Designing a minibinder against a DUF2190 family protein

The surface that the binder covered on its target, a DUF2190 family protein, was part strand and part loop. It offered exposed backbone, a group of aromatic side chains and several charged residues.

The target sequence: MGNVFVKSGHVRDILSDATTTVTGAWQFKDAPKAAIQATVVGTGAVTATIVIEASNDGTYALATVIGTITLSGTTSDSDGFTTDAPWKFIRARITAISGTSATVNVTASA

The starting binder, a helical design of 69 residues: MSIEQHIRISQDFIEDYGGDMSDEEAEEQVRAAAASLAENYSASERRRFARELRRAFREVQRRARRAAQ

Computed backbone of the complex, before any changes:
């Protein structure tokens, strides 16, 4: 039997190669702990704001922000946080992104 | 991101965890995931997304039932 959200030692995509603002799909989160990381890479100065949202019922109107990752770099930046809250669903949203060829990836591991 | 990338991300989840989910949990996951996409994707794209996820759940659950026999 595998773990529900992220198997130990494995990295899972939450958003992949995102170049615009976007809301990711809710993903069932069963693991109590997760480390969440966002990266932005571009050919010059880049910024991005990524919100990590959680919900127990999967509706957009009831989403709770559990973390905000603000990225700013000369060609790249990376930041993240950990959470031990046992939310049922989790998703990532890019609320702002700028910079030439700016590309965001969001991943999780446990 | 394309709708195909969203599908791939969710398919990877279903491969790892879908075999342990009840039919009710699987449907709840599909509806929640598709609803998340309403801000950026058309109804047609969201219906395709939901169909692909339901297909993935059926396949992984079929494999899980065979393995338990």
């Amino acid at each position: 039997m595998g773990n529900v959200f992220v198997k130990s030692g494995h990295v899972r995509d939450i958003l992949s190669d995102a170049t615009t603002t976007v809301t990711g799909a809710w993903q069932f989160k069963d693991a109590p702990k997760a480390a969440i990381q966002a990266t932005v890479v571009g050919t010059g100065a880049v910024t991005a704001t990524i919100v990590i949202e959680a919900s127990n019922d999967g509706t957009y109107a009831l989403a709770t922000v559990i973390g905000t990752i603000t990225l700013s770099g000369t060609t790249s930046d990376s930041d993240g946080f950990t959470t031990d809250a046992p939310w049922k669903f989790i998703r990532a949203r890019i609320t702002a992104i700028s910079g030439t060829s700016a590309t965001v990836n969001v991943t999780a591991s446990a | 991101m394309s709708i195909e990338q969203h599908i791939r991300i969710s398919q990877d989840f279903i491969e790892d965890y879908g075999g342990d989910m009840s039919d009710e949990e699987a449907e709840e996951q599909v509806r929640a995931a598709a609803a998340s996409l309403a801000e950026n994707y058309s109804a047609s794209e969201r219906r395709r997304f939901a169909r692909e996820l339901r297909r993935a759940f059926r396949e992984v659950q079929r494999r899980a039932r065979r393995a338990a026999q």

Nothing here was measured; all structures and binding effects were computational predictions.

At the start, the binder's first helix lay along the target strand from Arg12 to Leu15. Its second helix and the following loop covered target residues Val22 to Phe28, reaching across to Tyr60, Phe89 and Arg91. Each mutant was made from the best design so far and compared with it.

1. With leucine in place of Ile9, in the first helix, the predicted interaction lost much of its strength against the starting design. Ile9 had rested on target Asp13 and Leu15, and the mutant could not be placed reliably. Since the two side chains are equal in size, the position of the branch probably mattered.

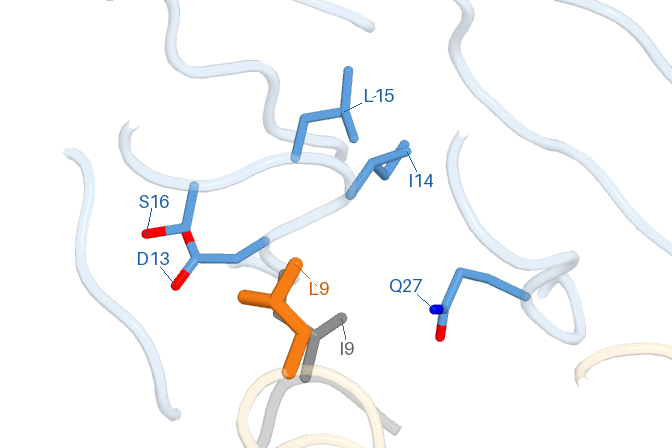
Leucine in place of Ile9 near target Asp13, Ile14 and Leu15, with the old side chain gray, the new one orange and target residues blue. Throughout, dashed lines are the polar contacts of just the one model drawn; the text follows the consensus of the predictions, so the two can differ.

2. The next mutant had glutamate in place of Asp12, tyrosine in place of Glu28 and histidine in place of Leu37, and it seemed from the prediction to bind far less strongly. The originals had supplied, respectively, a backbone hydrogen bond to target Arg12, a salt bridge to Lys88 and packing against Ala25. No dependable bound arrangement emerged, and the blame could not be divided.

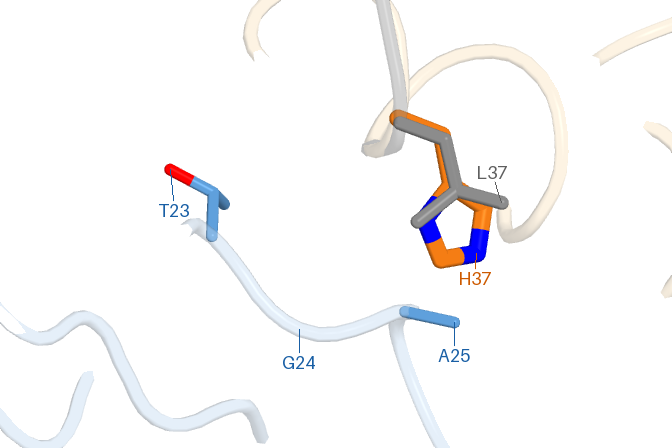
Histidine in place of Leu37, overlaid on the earlier pose beside target Thr23, Gly24 and Ala25.

3. The short version for glutamine in place of Phe13, serine in place of Asp16 and methionine in place of Glu39: much worse predicted binding. Phe13 had touched target Phe28, Asp16 had paired with Arg12, and Glu39 had hydrogen-bonded to Thr23. Serine lacks the charge for that pairing, one possible cause among several.

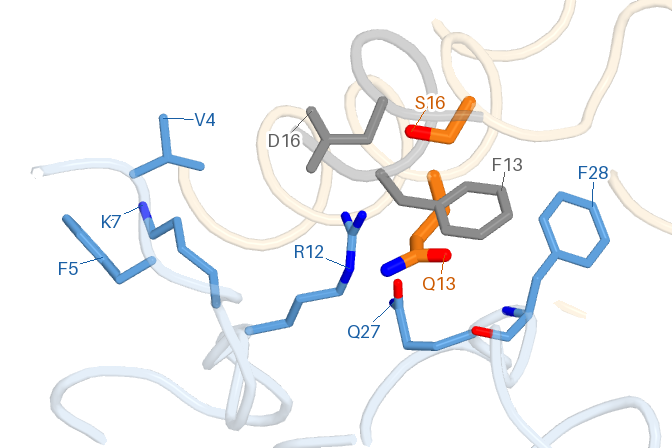
Glutamine in place of Phe13 and serine in place of Asp16, near target Arg12, Gln27 and Phe28.

4. Due to phenylalanine in place of His6, the modelled interaction was badly undermined. From the first helix, histidine had only grazed target Leu15 and the loop from Val22 to Ala25. The mutant's placement was uncertain, but a larger ring unable to hydrogen-bond may have suited that loop's backbone poorly.

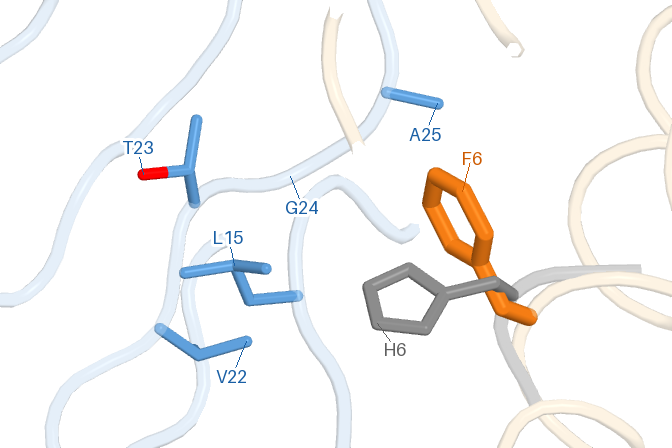
Phenylalanine in place of His6, overlaid on the earlier pose near target Leu15 and Val22 to Ala25.

5. Grafting on phenylalanine in place of Tyr17, asparagine in place of Asp20 and glutamine in place of Ser36 greatly loosened the predicted grip, so the starting design remained the best so far. Tyr17 and Asp20 had lain near the target's amino terminus. Ser36, in the second helix, had hydrogen-bonded to target Trp26 and Arg91, where glutamine was perhaps too long.

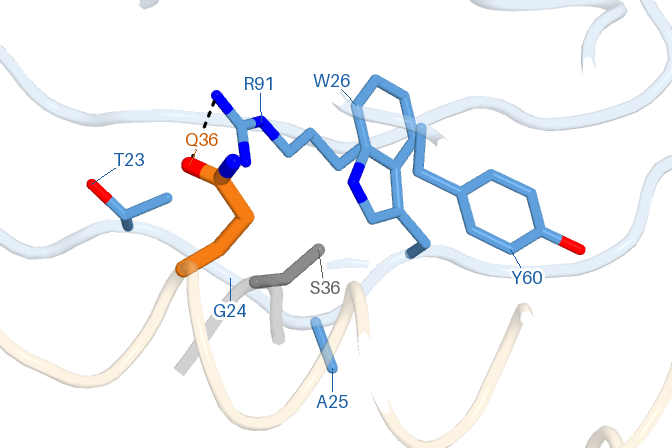
Glutamine in place of Ser36, near target Ala25, Trp26 and Arg91.

6. With asparagine in place of Asp20 alone, the computed interaction gained strength, and the substitution was carried forward. This loop residue had brushed target Met1 and Gly2, and now made no lasting contact. Binder Gln29 picked up target Phe89 while other contacts disappeared, so the contacts did not clearly explain the gain. The previous loss now appeared to involve position 17 or 36.

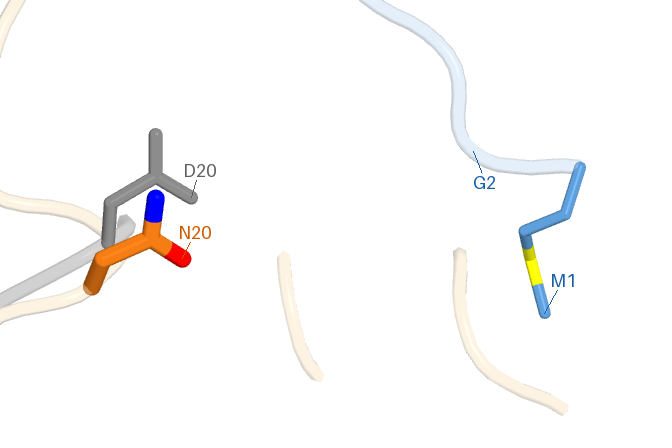
Asparagine in place of Asp20, with target Met1 and Gly2.

7. The mutant with glutamine in place of His6 and asparagine in place of Phe13 seemed, as modelled, to bind more strongly, and both substitutions were kept. Gln6 hydrogen-bonded to the backbone of target Thr23 and Ala25. Phe13 had by then been leaning on target Arg12 and Gln27; Asn13 lay against Gln27 and Phe28 and bonded to the latter's backbone. Amides both donate and accept hydrogen bonds, which plausibly suited this exposed loop.

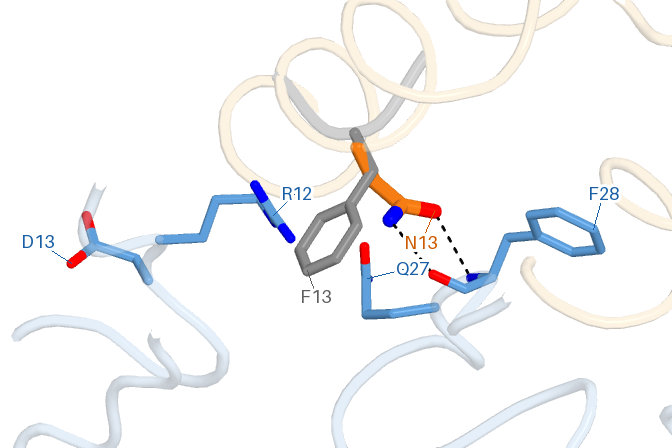
Asparagine in place of Phe13, near target Arg12, Gln27 and Phe28.

8. In short, for phenylalanine back in place of Asn13: likely no change in predicted binding. The ring returned to target Arg12 and Gln27, giving up the bond to Phe28. This suggested that Gln6 had supplied most of the preceding gain. Asn13 stayed.

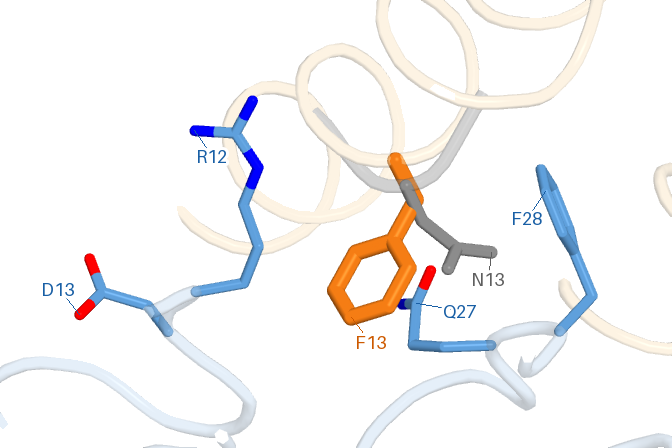
Phenylalanine in place of Asn13, near target Arg12, Gln27 and Phe28.

9. With phenylalanine in place of Tyr17 and methionine in place of Gln29, the predicted interaction was undisturbed, and neither was adopted. Either ring at 17 sat against target Phe28 and Asp30, so the hydroxyl looked dispensable. In the second helix, Met29 kept target Phe89 and traded a hydrogen bond to the Trp26 backbone for packing against Phe28, apparently an even exchange.

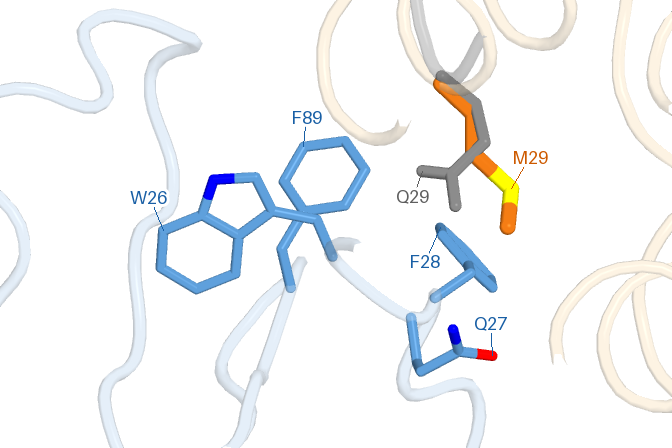
Methionine in place of Gln29, near target Trp26, Phe28 and Phe89.

10. Introducing valine in place of Ile9, glutamate in place of Asp16 and valine in place of Ser36 sharply loosened the computed grip. Ile9 had spanned target Asp13 to Leu15, Asp16 had engaged His10 and Arg12, and Ser36 had bonded to Trp26 and Arg91. No credible complex formed; lost bulk at 9, extra length at 16 or the missing hydroxyl at 36 could each have contributed.

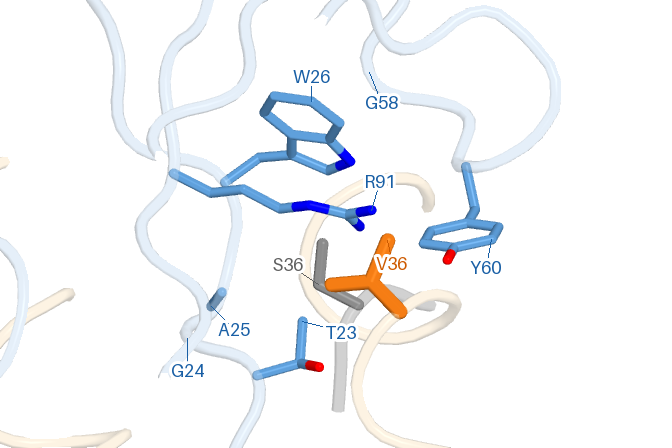
Valine in place of Ser36, near target Ala25, Trp26 and Arg91.

11. The interaction made with phenylalanine in place of Tyr17, isoleucine in place of Ala35 and tryptophan in place of Tyr41 lost predicted strength against the best design so far. Phe17 added a contact with target Arg12, position 35 still had no stable partner, and Trp41 kept target Val22. Binder Gln6 lost its bond to the target's Thr23 backbone, a possible cause that could not be traced to one substitution.

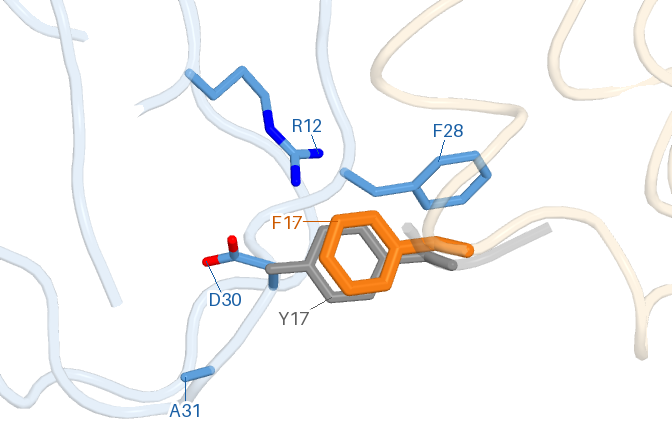
Phenylalanine in place of Tyr17, near target Arg12, Phe28 and Asp30.

12. It seemed from the model that the mutant with arginine in place of Glu28 bound about as strongly as the best design so far. The salt bridge from the second helix to target Lys88 vanished, and arginine found no regular partner, so that bridge was probably worth little. Glu28 was retained.

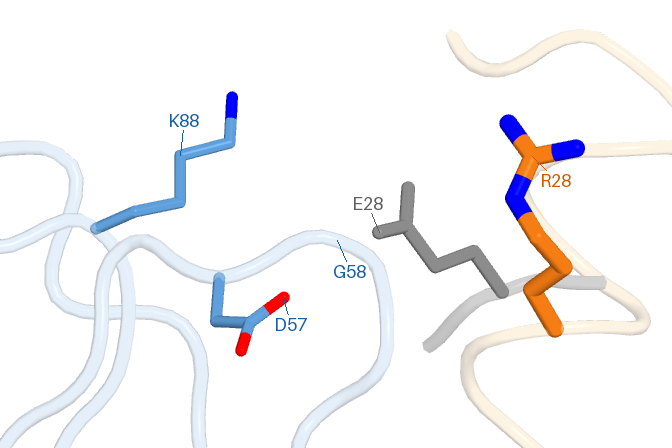
Arginine in place of Glu28, near target Asp57, Gly58 and Lys88.

13. The short version for arginine in place of Glu28, leucine in place of Gln29 and serine in place of Ala33: better expected binding, with all three carried forward. Gln29 had bonded to the target's Trp26 backbone and touched Phe89; Leu29 nestled among Trp26, Phe28, Tyr60 and Phe89. Ser33 now bonded to that same backbone and met target Ala25, which alanine had scarcely reached. Binder Met21 also gained target Phe89. Arg28 only skimmed the surface and had been neutral alone, so the benefit plausibly came from Leu29, Ser33 or both.

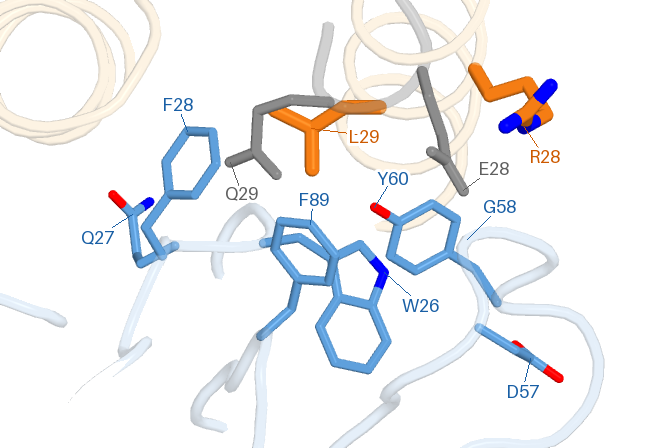
Leucine in place of Gln29 and arginine in place of Glu28, near target Trp26, Phe28, Tyr60 and Phe89.

14. Due to isoleucine in place of Leu29, the modelled interaction was undermined. Of leucine's four aromatic partners on the target, isoleucine kept only Phe89, and binder Met21 lost touch with that ring. Branching nearer the backbone apparently fitted the cluster less well, and Leu29 stayed.

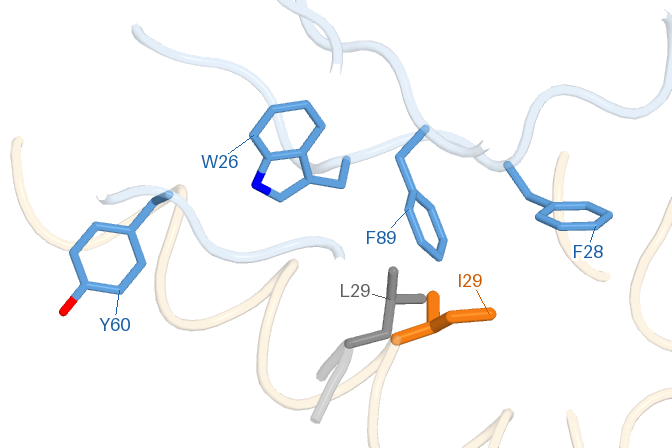
Isoleucine in place of Leu29, with target Trp26, Phe28, Tyr60 and Phe89.

15. Putting asparagine in place of Leu37, in the second helix, loosened the predicted grip. Leucine had covered target Gly24, whereas asparagine hardly reached Thr23. Despite gains around the first helix, binder Ser36 and Asn40 lost hydrogen bonds to target Arg91 and Thr23, respectively. A nonpolar side chain lying over the glycine may have steadied those neighbours.

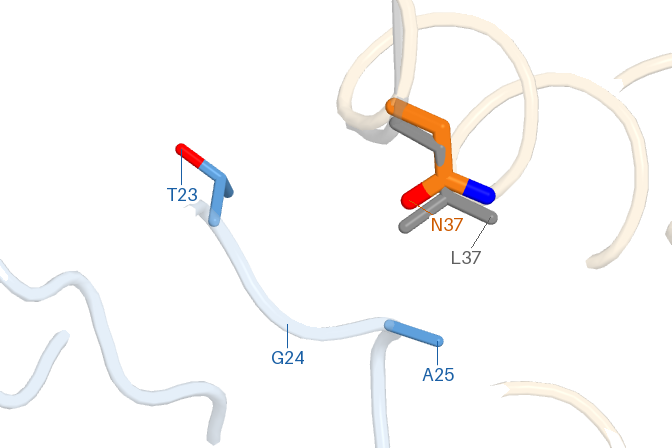
Asparagine in place of Leu37, beside target Thr23, Gly24 and Ala25.

16. With leucine in place of Gln5 and isoleucine in place of Arg8, the computed interaction lost a great deal of strength. In the first helix, Gln5 had made only glancing contact with target Ser16 and Asp17, but Arg8 had formed a salt bridge with Asp13. Losing that pair seemed the likelier cause, though neither substitution was tested alone.

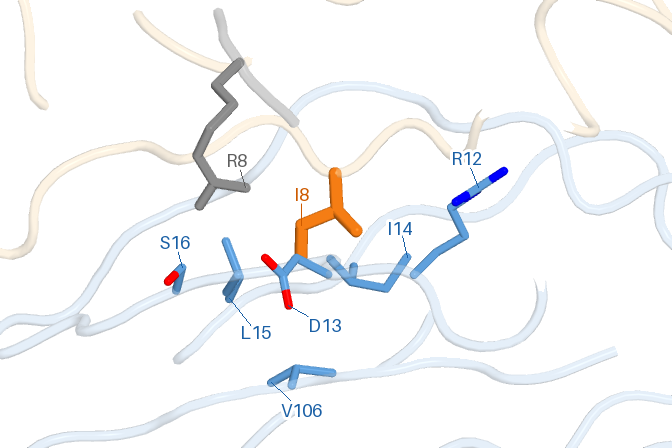
Isoleucine in place of Arg8, overlaid on the earlier pose near target Arg12 to Ser16.

The best design overall was mutant 13, carrying Gln6, Asn13, Asn20, Arg28, Leu29 and Ser33. It was predicted to bind far better than the start, with a confidently modelled interface.

Its sequence: MSIEQQIRISQDNIEDYGGNMSDEEAERLVRASAASLAENYSASERRRFARELRRAFREVQRRARRAAQ

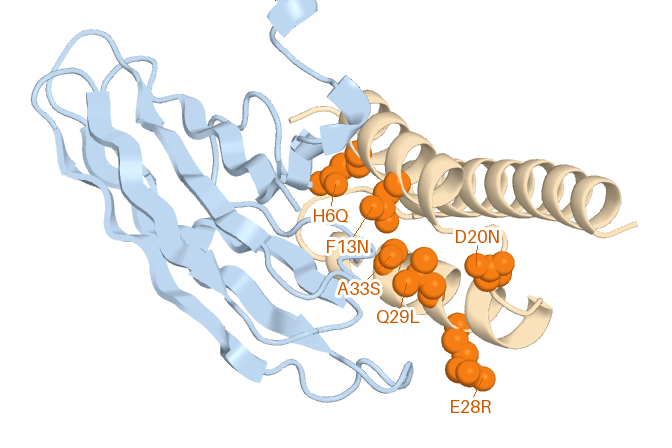
The whole final complex, with the target pale blue, the binder pale orange and side chains that differ from the start as orange spheres.

So what did this target want? Along its strand, the predictions favored binder Ile9 against target Asp13 to Leu15, with Arg8 and Asp16 pairing with target Asp13 and Arg12, although those charges were only changed alongside other residues. Along its loop, they favored polar side chains that reached the backbone, notably binder Gln6 and Ser33, with Ser36 bonding to target Arg91 and Leu37 covering target Gly24. For the aromatic cluster, they favored leucine at binder position 29. Asparagine was preferred at 20 for unclear reasons, while 13 and 28 tolerated some change.

The predictions argued against phenylalanine at 6, asparagine at 37 and, less certainly, anything bulkier than serine at 36. They also argued against treating leucine and isoleucine as interchangeable: at both 9 and 29, the swap weakened predicted binding.